Mutating a nanobody against an AbrB/MazE/SpoVT family protein

The target was an AbrB/MazE/SpoVT family DNA-binding domain-containing protein from Chloroflexota. Its binding site consisted mostly of loops, with contributions from strands and a helix.

Target sequence: MERTHQIVNDQGLHIPLPLIEEYGFRPGEEVIVEMDADGIRITAAALSQTEIEDKALKLLMRHLGDAVVVNASWAENSPLQAWVVAVSPRGHTAQLGEIVFSKRGDLISNLDEALSQMRRQAIQLAATSK

Starting nanobody: QVQLVESGGGLVQAGGSLRLSCAASGSSSSIIEMGWYRQAPGKQREVVATSSESGGTNYADSVKGRFTISRDNDKNTVDLQMNNLKPEDTADYYCRAFAKTRNGYITGYWGQGTQVTVSS

Here is the predicted structure of the unmutated complex.
Amino acid sequence: MERTHQIVNDQGLHIPLPLIEEYGFRPGEEVIVEMDADGIRITAAALSQTEIEDKALKLLMRHLGDAVVVNASWAENSPLQAWVVAVSPRGHTAQLGEIVFSKRGDLISNLDEALSQMRRQAIQLAATSK
Amino acid sequence: QVQLVESGGGLVQAGGSLRLSCAASGSSSSIIEMGWYRQAPGKQREVVATSSESGGTNYADSVKGRFTISRDNDKNTVDLQMNNLKPEDTADYYCRAFAKTRNGYITGYWGQGTQVTVSS
Repeated sequence: MERTHQIVNDQGLHIPLPLIEEYGFRPGEEVIVEMDADGIRITAAALSQTEIEDKALKLLMRHLGDAVVVNASWAENSPLQAWVVAVSPRGHTAQLGEIVFSKRGDLISNLDEALSQMRRQAIQLAATSK
Repeated sequence: QVQLVESGGGLVQAGGSLRLSCAASGSSSSIIEMGWYRQAPGKQREVVATSSESGGTNYADSVKGRFTISRDNDKNTVDLQMNNLKPEDTADYYCRAFAKTRNGYITGYWGQGTQVTVSS
């Protein structure tokens, strides 16, 4: 529980970035601001399926190039509360592996382990095709 | 690391029943959710049923009322009771678990699969 004193000015309310980064807010992220008679509550906005898929492809481009496609899914009523992004070779129904993002787009799976798994699966798929 | 071992698949006539079982073993990871997925030839893998550590369940519409998922948190097992089986239920069935590691990562694990064939 932390308290800070901030001043409202003609441009509104500014909360210094170091104070909010500790609570998961980052530069460039959208937030939801809810206002009522009791005050103002600010929460990070969840990313859409398309935004998660774009983020996953950007991340994977450095490691796998454009050889893969992704499909993000969200299980409603699941305690997982995460985007599971399935990664497949372009033009295939077979899955190489998965990476997992929070609702806000933070990578919450281990990327190195996921990439190792995907590379092993790709070798296995190549061995069984032709 | 979590290892998943399935059992219970086989050949059954339409209208019959099968019970699939899956046991999770391995590391100190906390298993958040277990479930069953299936993949028919030439189709994408799809969720069949899931069960969370808190007891919540979800079912695909195509299996509601016919399939029942149950989970034993103490044994880390998940079972799928399949009743009134239809030829369209023919698929490879895969056990899946999502675990939270000590580092806070969420990792998904798959079993090797067990074949279910429903003949008319």

All structures, gains and losses described here were computed rather than measured. Numbering is sequential along each chain, not by an antibody scheme, and residues belong to the binder unless marked as the target's.

Initially, Ile32 in CDR1 rested on target Leu80, Glu33 hydrogen-bonded to target Ser78, and Ser52 in CDR2 lay against target Pro79. In CDR3, Arg96 formed a salt bridge with target Glu98, Phe98 covered target Leu80 and Val84, and Tyr105 lay along target Ser109 and Asn110. Ile106 contacted target Leu80 and Ile108, pairing with the latter through a main-chain hydrogen bond.

1. Glu33Leu was predicted to weaken binding. Leucine could not reproduce the side-chain hydrogen bond to target Ser78, which may have mattered in this background, although the variant could not be placed reliably. The starting design remained the baseline.

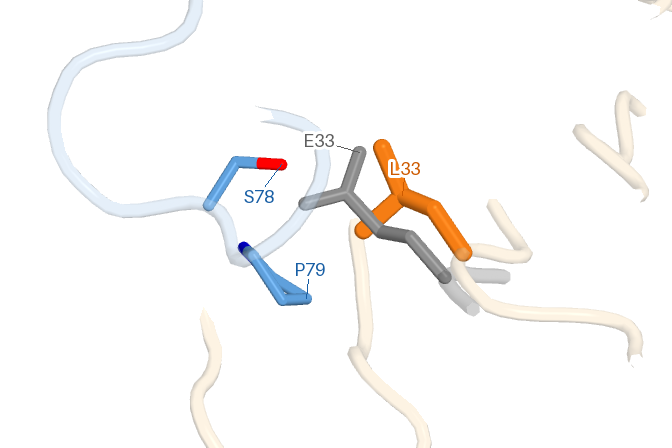
Glu33Leu beside target Ser78 and Pro79, with the old side chain gray, the new one orange and target residues blue. Each close-up shows one of several predicted models, with close polar atoms joined by dashes; only those that persist from model to model count as bonds in the text.

2. The binder bearing Arg96Pro + Phe98Tyr + Tyr105Ile was modelled to engage less tightly than the baseline. No dependable arrangement emerged. Losing the salt bridge to target Glu98 was a plausible cause, as was adding a hydroxyl near the nonpolar target Leu80 and Val84.

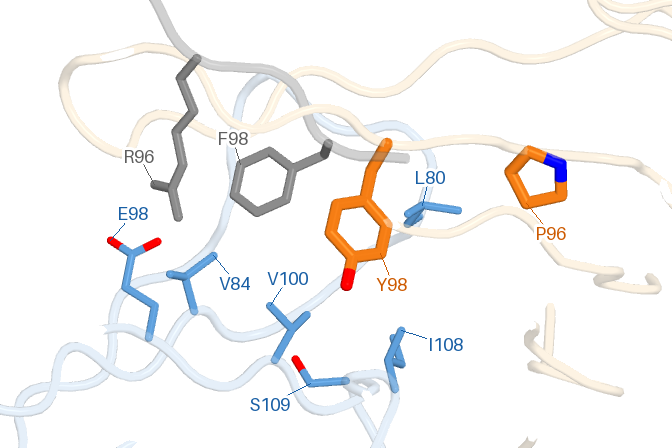
Phe98Tyr and Arg96Pro with target Leu80, Val84 and Glu98.

3. Asn58Lys + Asn103Arg + Gly108Pro gave far tighter expected binding and became the baseline. Where glycine had made no lasting contact, Pro108 in CDR3 settled against target Glu98 and Val100, perhaps also stiffening the loop. In CDR2, Asn58 had grazed target Glu76 and Asn77, while Lys58 grazed only the former; position 103 stayed unengaged. Hydrogen bonds appeared from Thr50 to target Asn77 and from framework Trp110 to target Glu98. No mutation's share was isolated.

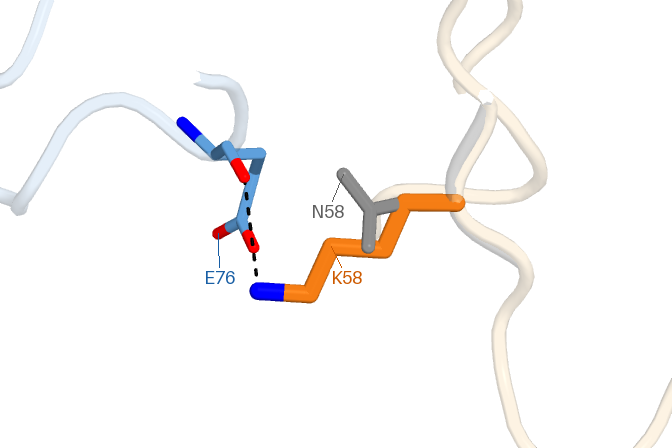
Asn58Lys near target Glu76, with the old binder superimposed on the new pose.

4. Thr107Asn was a predicted improvement on the baseline and was carried forward. Threonine had lacked a steady partner, whereas asparagine hydrogen-bonded to target Glu113 and the backbone of target Asn110, probably because its amide reached farther. Glu33 gained contact with target Pro79, and Val47 with target Asn77. Meanwhile, Thr50 lost a hydrogen bond to target Asn77, and Ile106 its packing against target Val100 and Ile108.

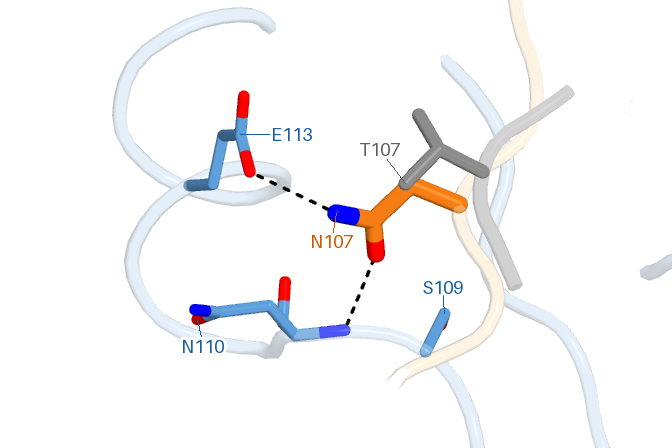
Thr107Asn with target Ser109, Asn110 and Glu113.

5. Ile31Phe + Glu33Leu + Ser54Glu + Arg102Glu was predicted to strengthen binding and became the baseline. Leu33 still lay against target Ser78, without glutamate's hydrogen bond or its contact with target Pro79. The other mutated positions had no persistent contacts before or after. Ile106 regained packing against target Ile108, while Val47 and Thr50 lost interactions with target Asn77, and Trp110 lost packing against target Glu98. These contacts did not explain the gain, but Glu33Leu, unfavorable alone earlier, was evidently tolerable in this company.

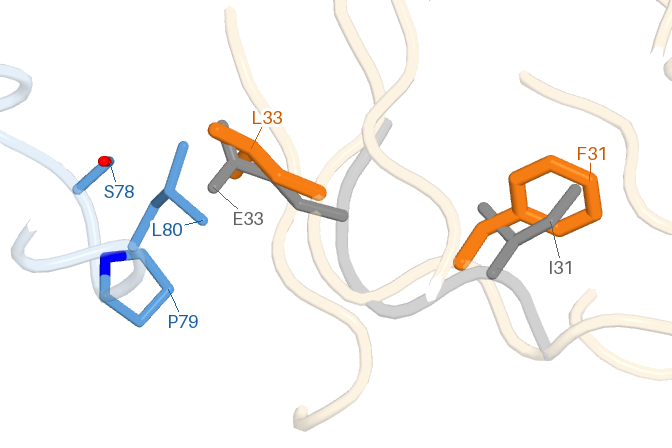
Glu33Leu and Ile31Phe with target Ser78, Pro79 and Leu80.

6. With Ile32Leu + Arg96Lys + Tyr105Asp, the binder was modelled to engage less tightly than the baseline. Lysine preserved the salt bridge, but Leu32 only brushed target Leu80, and Asp105 retained target Asn110 while losing target Ser109. Asn107 lost its bond to target Glu113. New contacts elsewhere, with target Val100 and Ser109, apparently did not compensate.

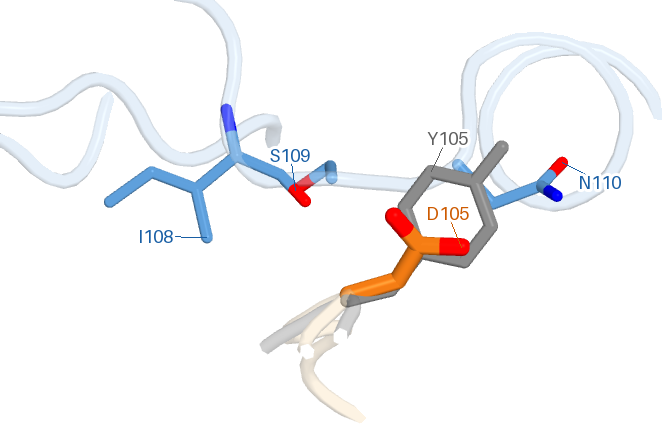
Tyr105Asp with target Ile108, Ser109 and Asn110.

7. Ser30Thr + Ile32Leu + Lys100Glu gave far looser expected binding. Leu32 again made only marginal contact with target Leu80, suggesting that isoleucine's branching fitted better. Positions 30 and 100 had no steady partners in either form, leaving the size of the loss unexplained.

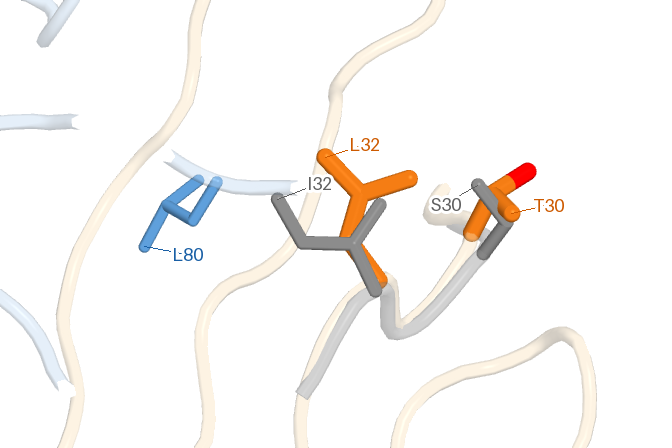
Ile32Leu and Ser30Thr with target Leu80.

8. Leu33Phe + Gly104Thr + Tyr105Leu + Tyr109Gln was a large predicted regression, with an uncertain binding geometry. Gly104 and Tyr109 had lightly touched target Ile108 and Glu113, respectively. Replacing a flexible glycine and two aromatic rings may have reshaped CDR3.

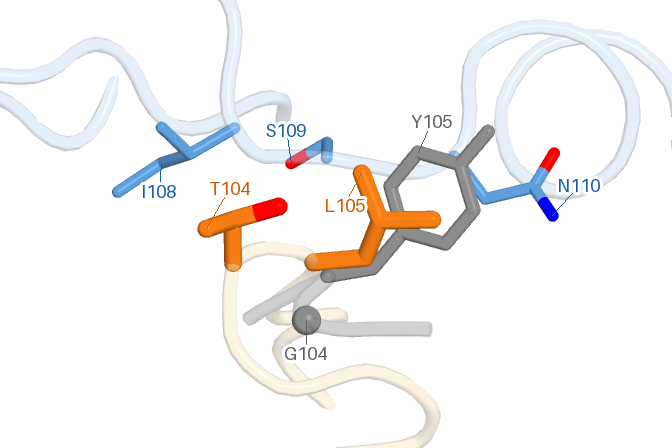
Tyr105Leu and Gly104Thr with target Ile108, Ser109 and Asn110.

9. Ile32Val + Tyr105Ser + Asn107Asp was predicted to weaken binding. The shorter valine lost target Leu80, while Ser105 kept tyrosine's partners. Asp107 still bonded to the backbone of target Asn110 but no longer to target Glu113, consistent with exchanging a hydrogen-bond donor for a repelling negative charge.

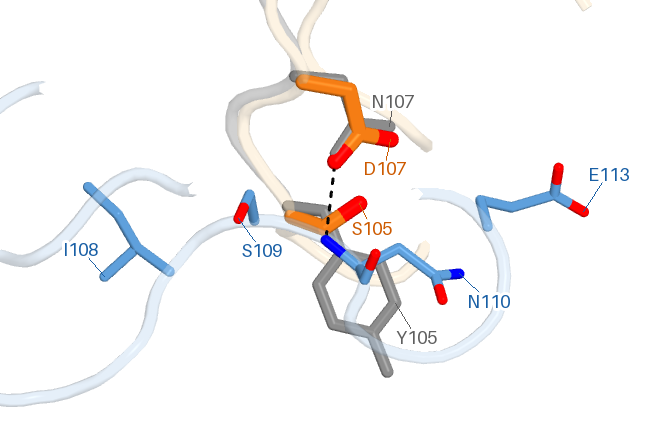
Tyr105Ser and Asn107Asp with target Ser109, Asn110 and Glu113.

10. The binder bearing Ile32Val + Arg96Thr + Tyr105Phe + Asn107Asp was modelled to engage far less tightly than the baseline. Its contacts could not be assigned. Threonine could not sustain the salt bridge to target Glu98, and aspartate may have been repelled by target Glu113.

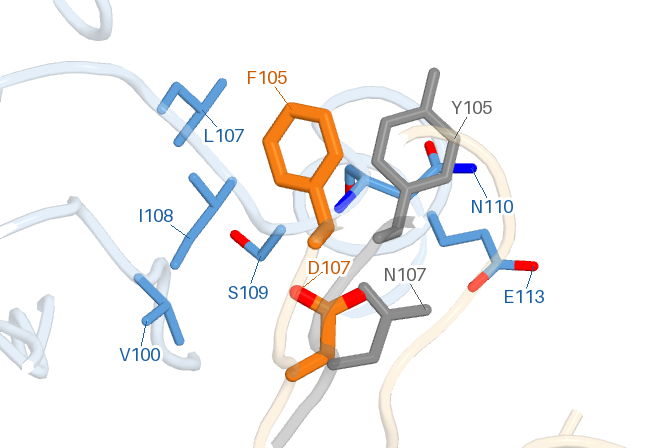
Tyr105Phe and Asn107Asp, overlaid on the earlier pose, with target Ser109, Asn110 and Glu113.

11. Tyr109Ser gave far looser expected binding. Only a glancing contact between this CDR3 position and target Glu113 disappeared, too little to explain the result. The ring may instead have supported the loop's conformation.

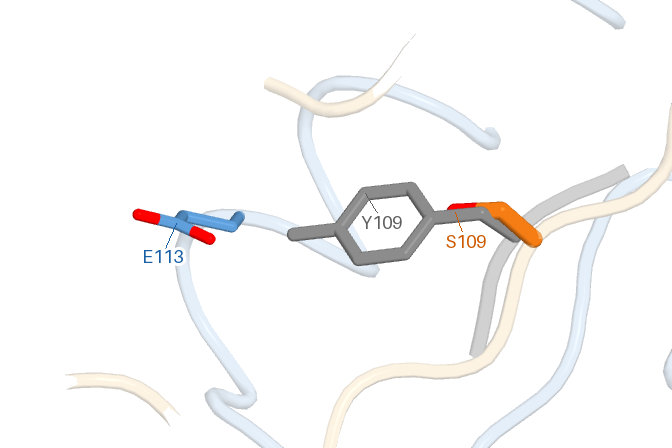
Tyr109Ser with target Glu113.

12. Gly104Lys + Tyr105Pro + Tyr109Leu was a large computed setback and yielded no trustworthy complex. Proline removed the ring lying along target Ser109 and Asn110 and, together with the loss of glycine, may have distorted the backbone leading into Ile106. Losing Tyr109 could also have contributed.

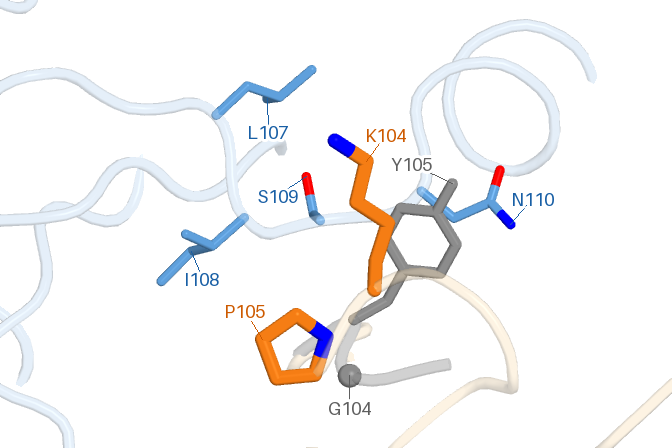
Tyr105Pro and Gly104Lys with target Ile108, Ser109 and Asn110.

13. Leu33Asn + Asn107Asp + Tyr109Gly was predicted to make binding much weaker, and the binder's placement was unresolved. Besides replacing the leucine against target Ser78, it combined two suspected liabilities: an acid near target Glu113 and removal of the Tyr109 ring.

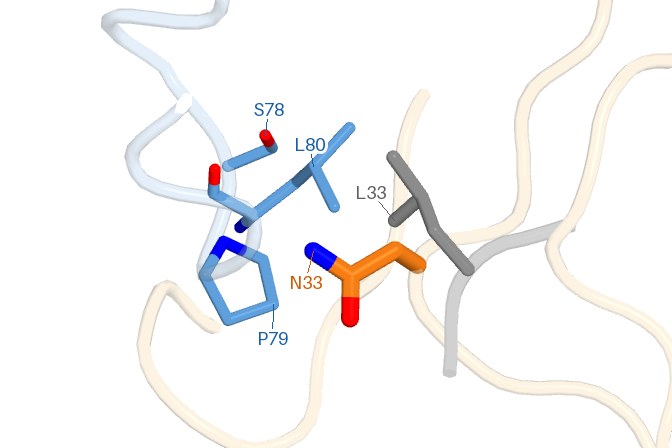
Leu33Asn, overlaid on the earlier pose, with target Ser78, Pro79 and Leu80.

14. With Thr50Asn + Gly104Ala + Tyr105Arg + Pro108Arg, modelled engagement was far weaker than the baseline's, and no clear interface emerged. Thr50 and Gly104 had only skimmed the target, whereas Tyr105 and Pro108 had fitted against it. Long, flexible arginines may have been poor substitutes for those rings, even with the acidic target Glu98 nearby.

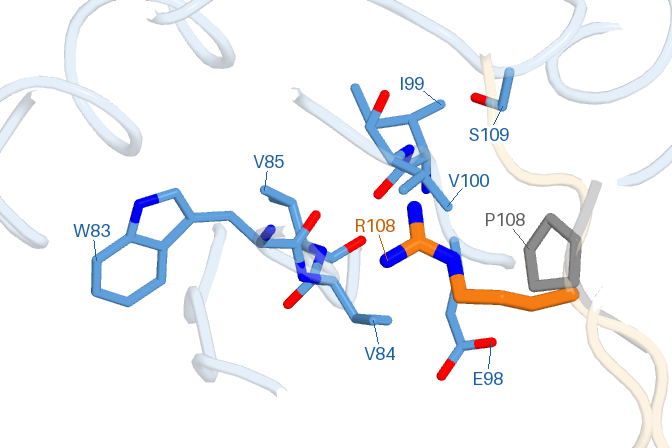
Pro108Arg, overlaid on the earlier pose, with target Val84, Glu98 and Val100.

15. Thr50Gln + Ser52Val + Lys58Ile + Tyr105His gave far looser expected binding. Positions 50, 52 and 105 kept their partners, but Ile58 only grazed target Asn77, against which Lys58 had by then rested. Asn107 lost its hydrogen bond to target Glu113. These losses may have outweighed new CDR3 contacts with target Ser109 and Gln117.

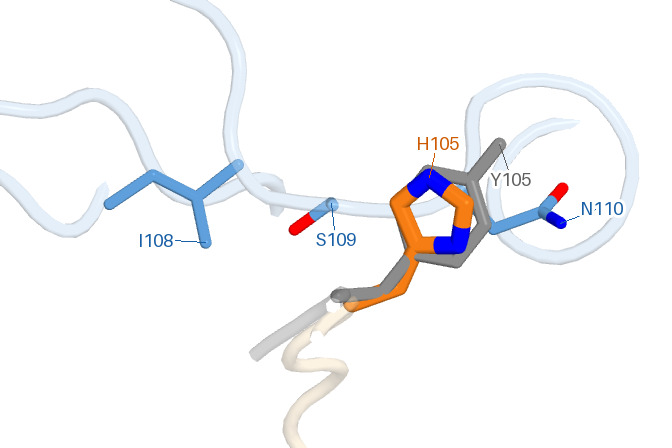
Tyr105His with target Ile108, Ser109 and Asn110.

16. Leu33Glu + Arg96Tyr + Tyr105Lys + Pro108Ala was a large predicted regression, without a reliable geometry. Glutamate had been accommodated at position 33 before, so suspicion fell on the lost salt bridge to target Glu98 and the removal of the Tyr105 and Pro108 rings.

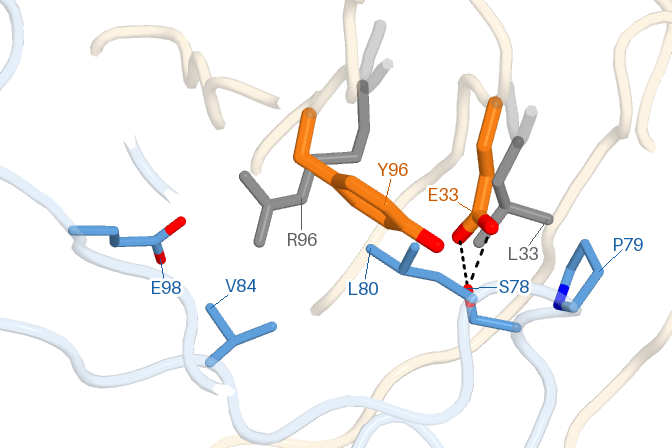
Leu33Glu and Arg96Tyr with target Ser78, Pro79 and Glu98.

17. Ile32Leu + Tyr105Leu + Ile106Leu + Tyr109Gly was predicted to weaken binding greatly. The new contacts were uncertain. Both isoleucines had met target Leu80, where leucine's different shape may have fitted poorly, although losing Tyr109 might alone have sufficed.

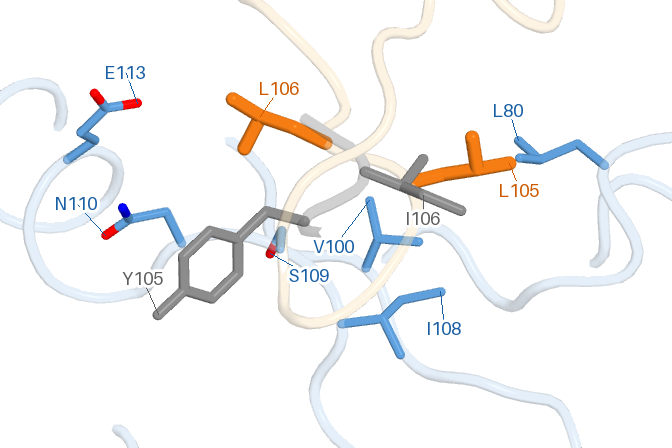
Tyr105Leu and Ile106Leu, overlaid on the earlier pose, with target Leu80, Ile108 and Ser109.

18. The binder bearing Leu33Tyr + Phe98Asn + Tyr105Thr + Asn107Leu was modelled to engage far less tightly and could not be positioned with confidence. A chemical mismatch seemed likely: polar asparagine replaced the ring covering target Leu80 and Val84, while nonpolar leucine replaced the amide bonding to target Asn110 and Glu113.

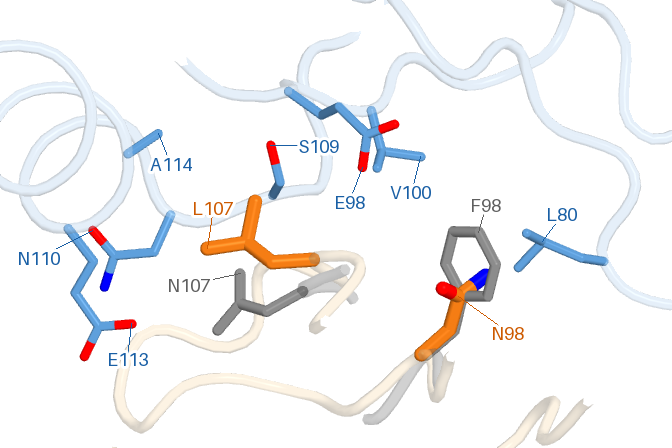
Phe98Asn and Asn107Leu, overlaid on the earlier pose, with target Leu80, Asn110 and Glu113.

The best design came from trial 5 and carried Ile31Phe + Glu33Leu + Ser54Glu + Asn58Lys + Arg102Glu + Asn103Arg + Thr107Asn + Gly108Pro. It was predicted to bind far better than the start, with moderate confidence in its interface.

Final sequence: QVQLVESGGGLVQAGGSLRLSCAASGSSSSFILMGWYRQAPGKQREVVATSSEEGGTKYADSVKGRFTISRDNDKNTVDLQMNNLKPEDTADYYCRAFAKTERGYINPYWGQGTQVTVSS

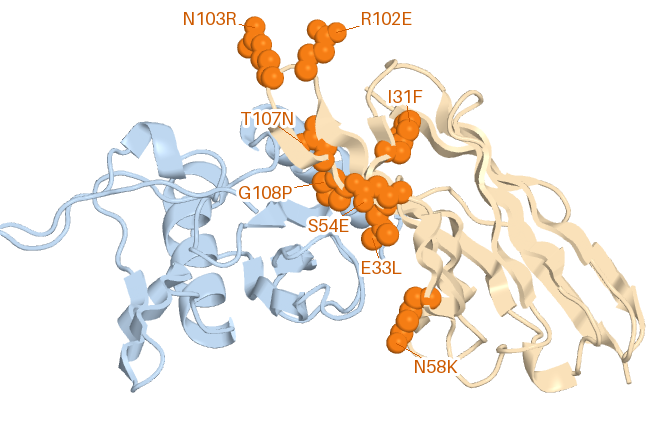
The final complex, with the target pale blue, the binder pale orange and side chains differing from the start as orange spheres.

Overall, the predictions favored an interface carried by CDR3. Nonpolar Ile32, Phe98 and Ile106 gathered around target Leu80, with Ile106 also bonded through its backbone to target Ile108, and compact Pro108 against target Glu98 and Val100. Target Glu98 was matched by a positive charge at position 96 and a hydrogen bond from Trp110. A neutral amide at position 107, reaching target Asn110 and Glu113, was the only gain isolated to one mutation. Leu33, Ser52 and Lys58 lined the target loop from Asn77 to Pro79.

The predictions also favored keeping Tyr109, despite its slight contact, and Tyr105, although the latter was never varied alone. On the weaker evidence of combined mutations, they argued against an acid at 107, an uncharged residue at 96, a more polar one at 98, reshaping Ile32, and replacing Gly104 or Pro108.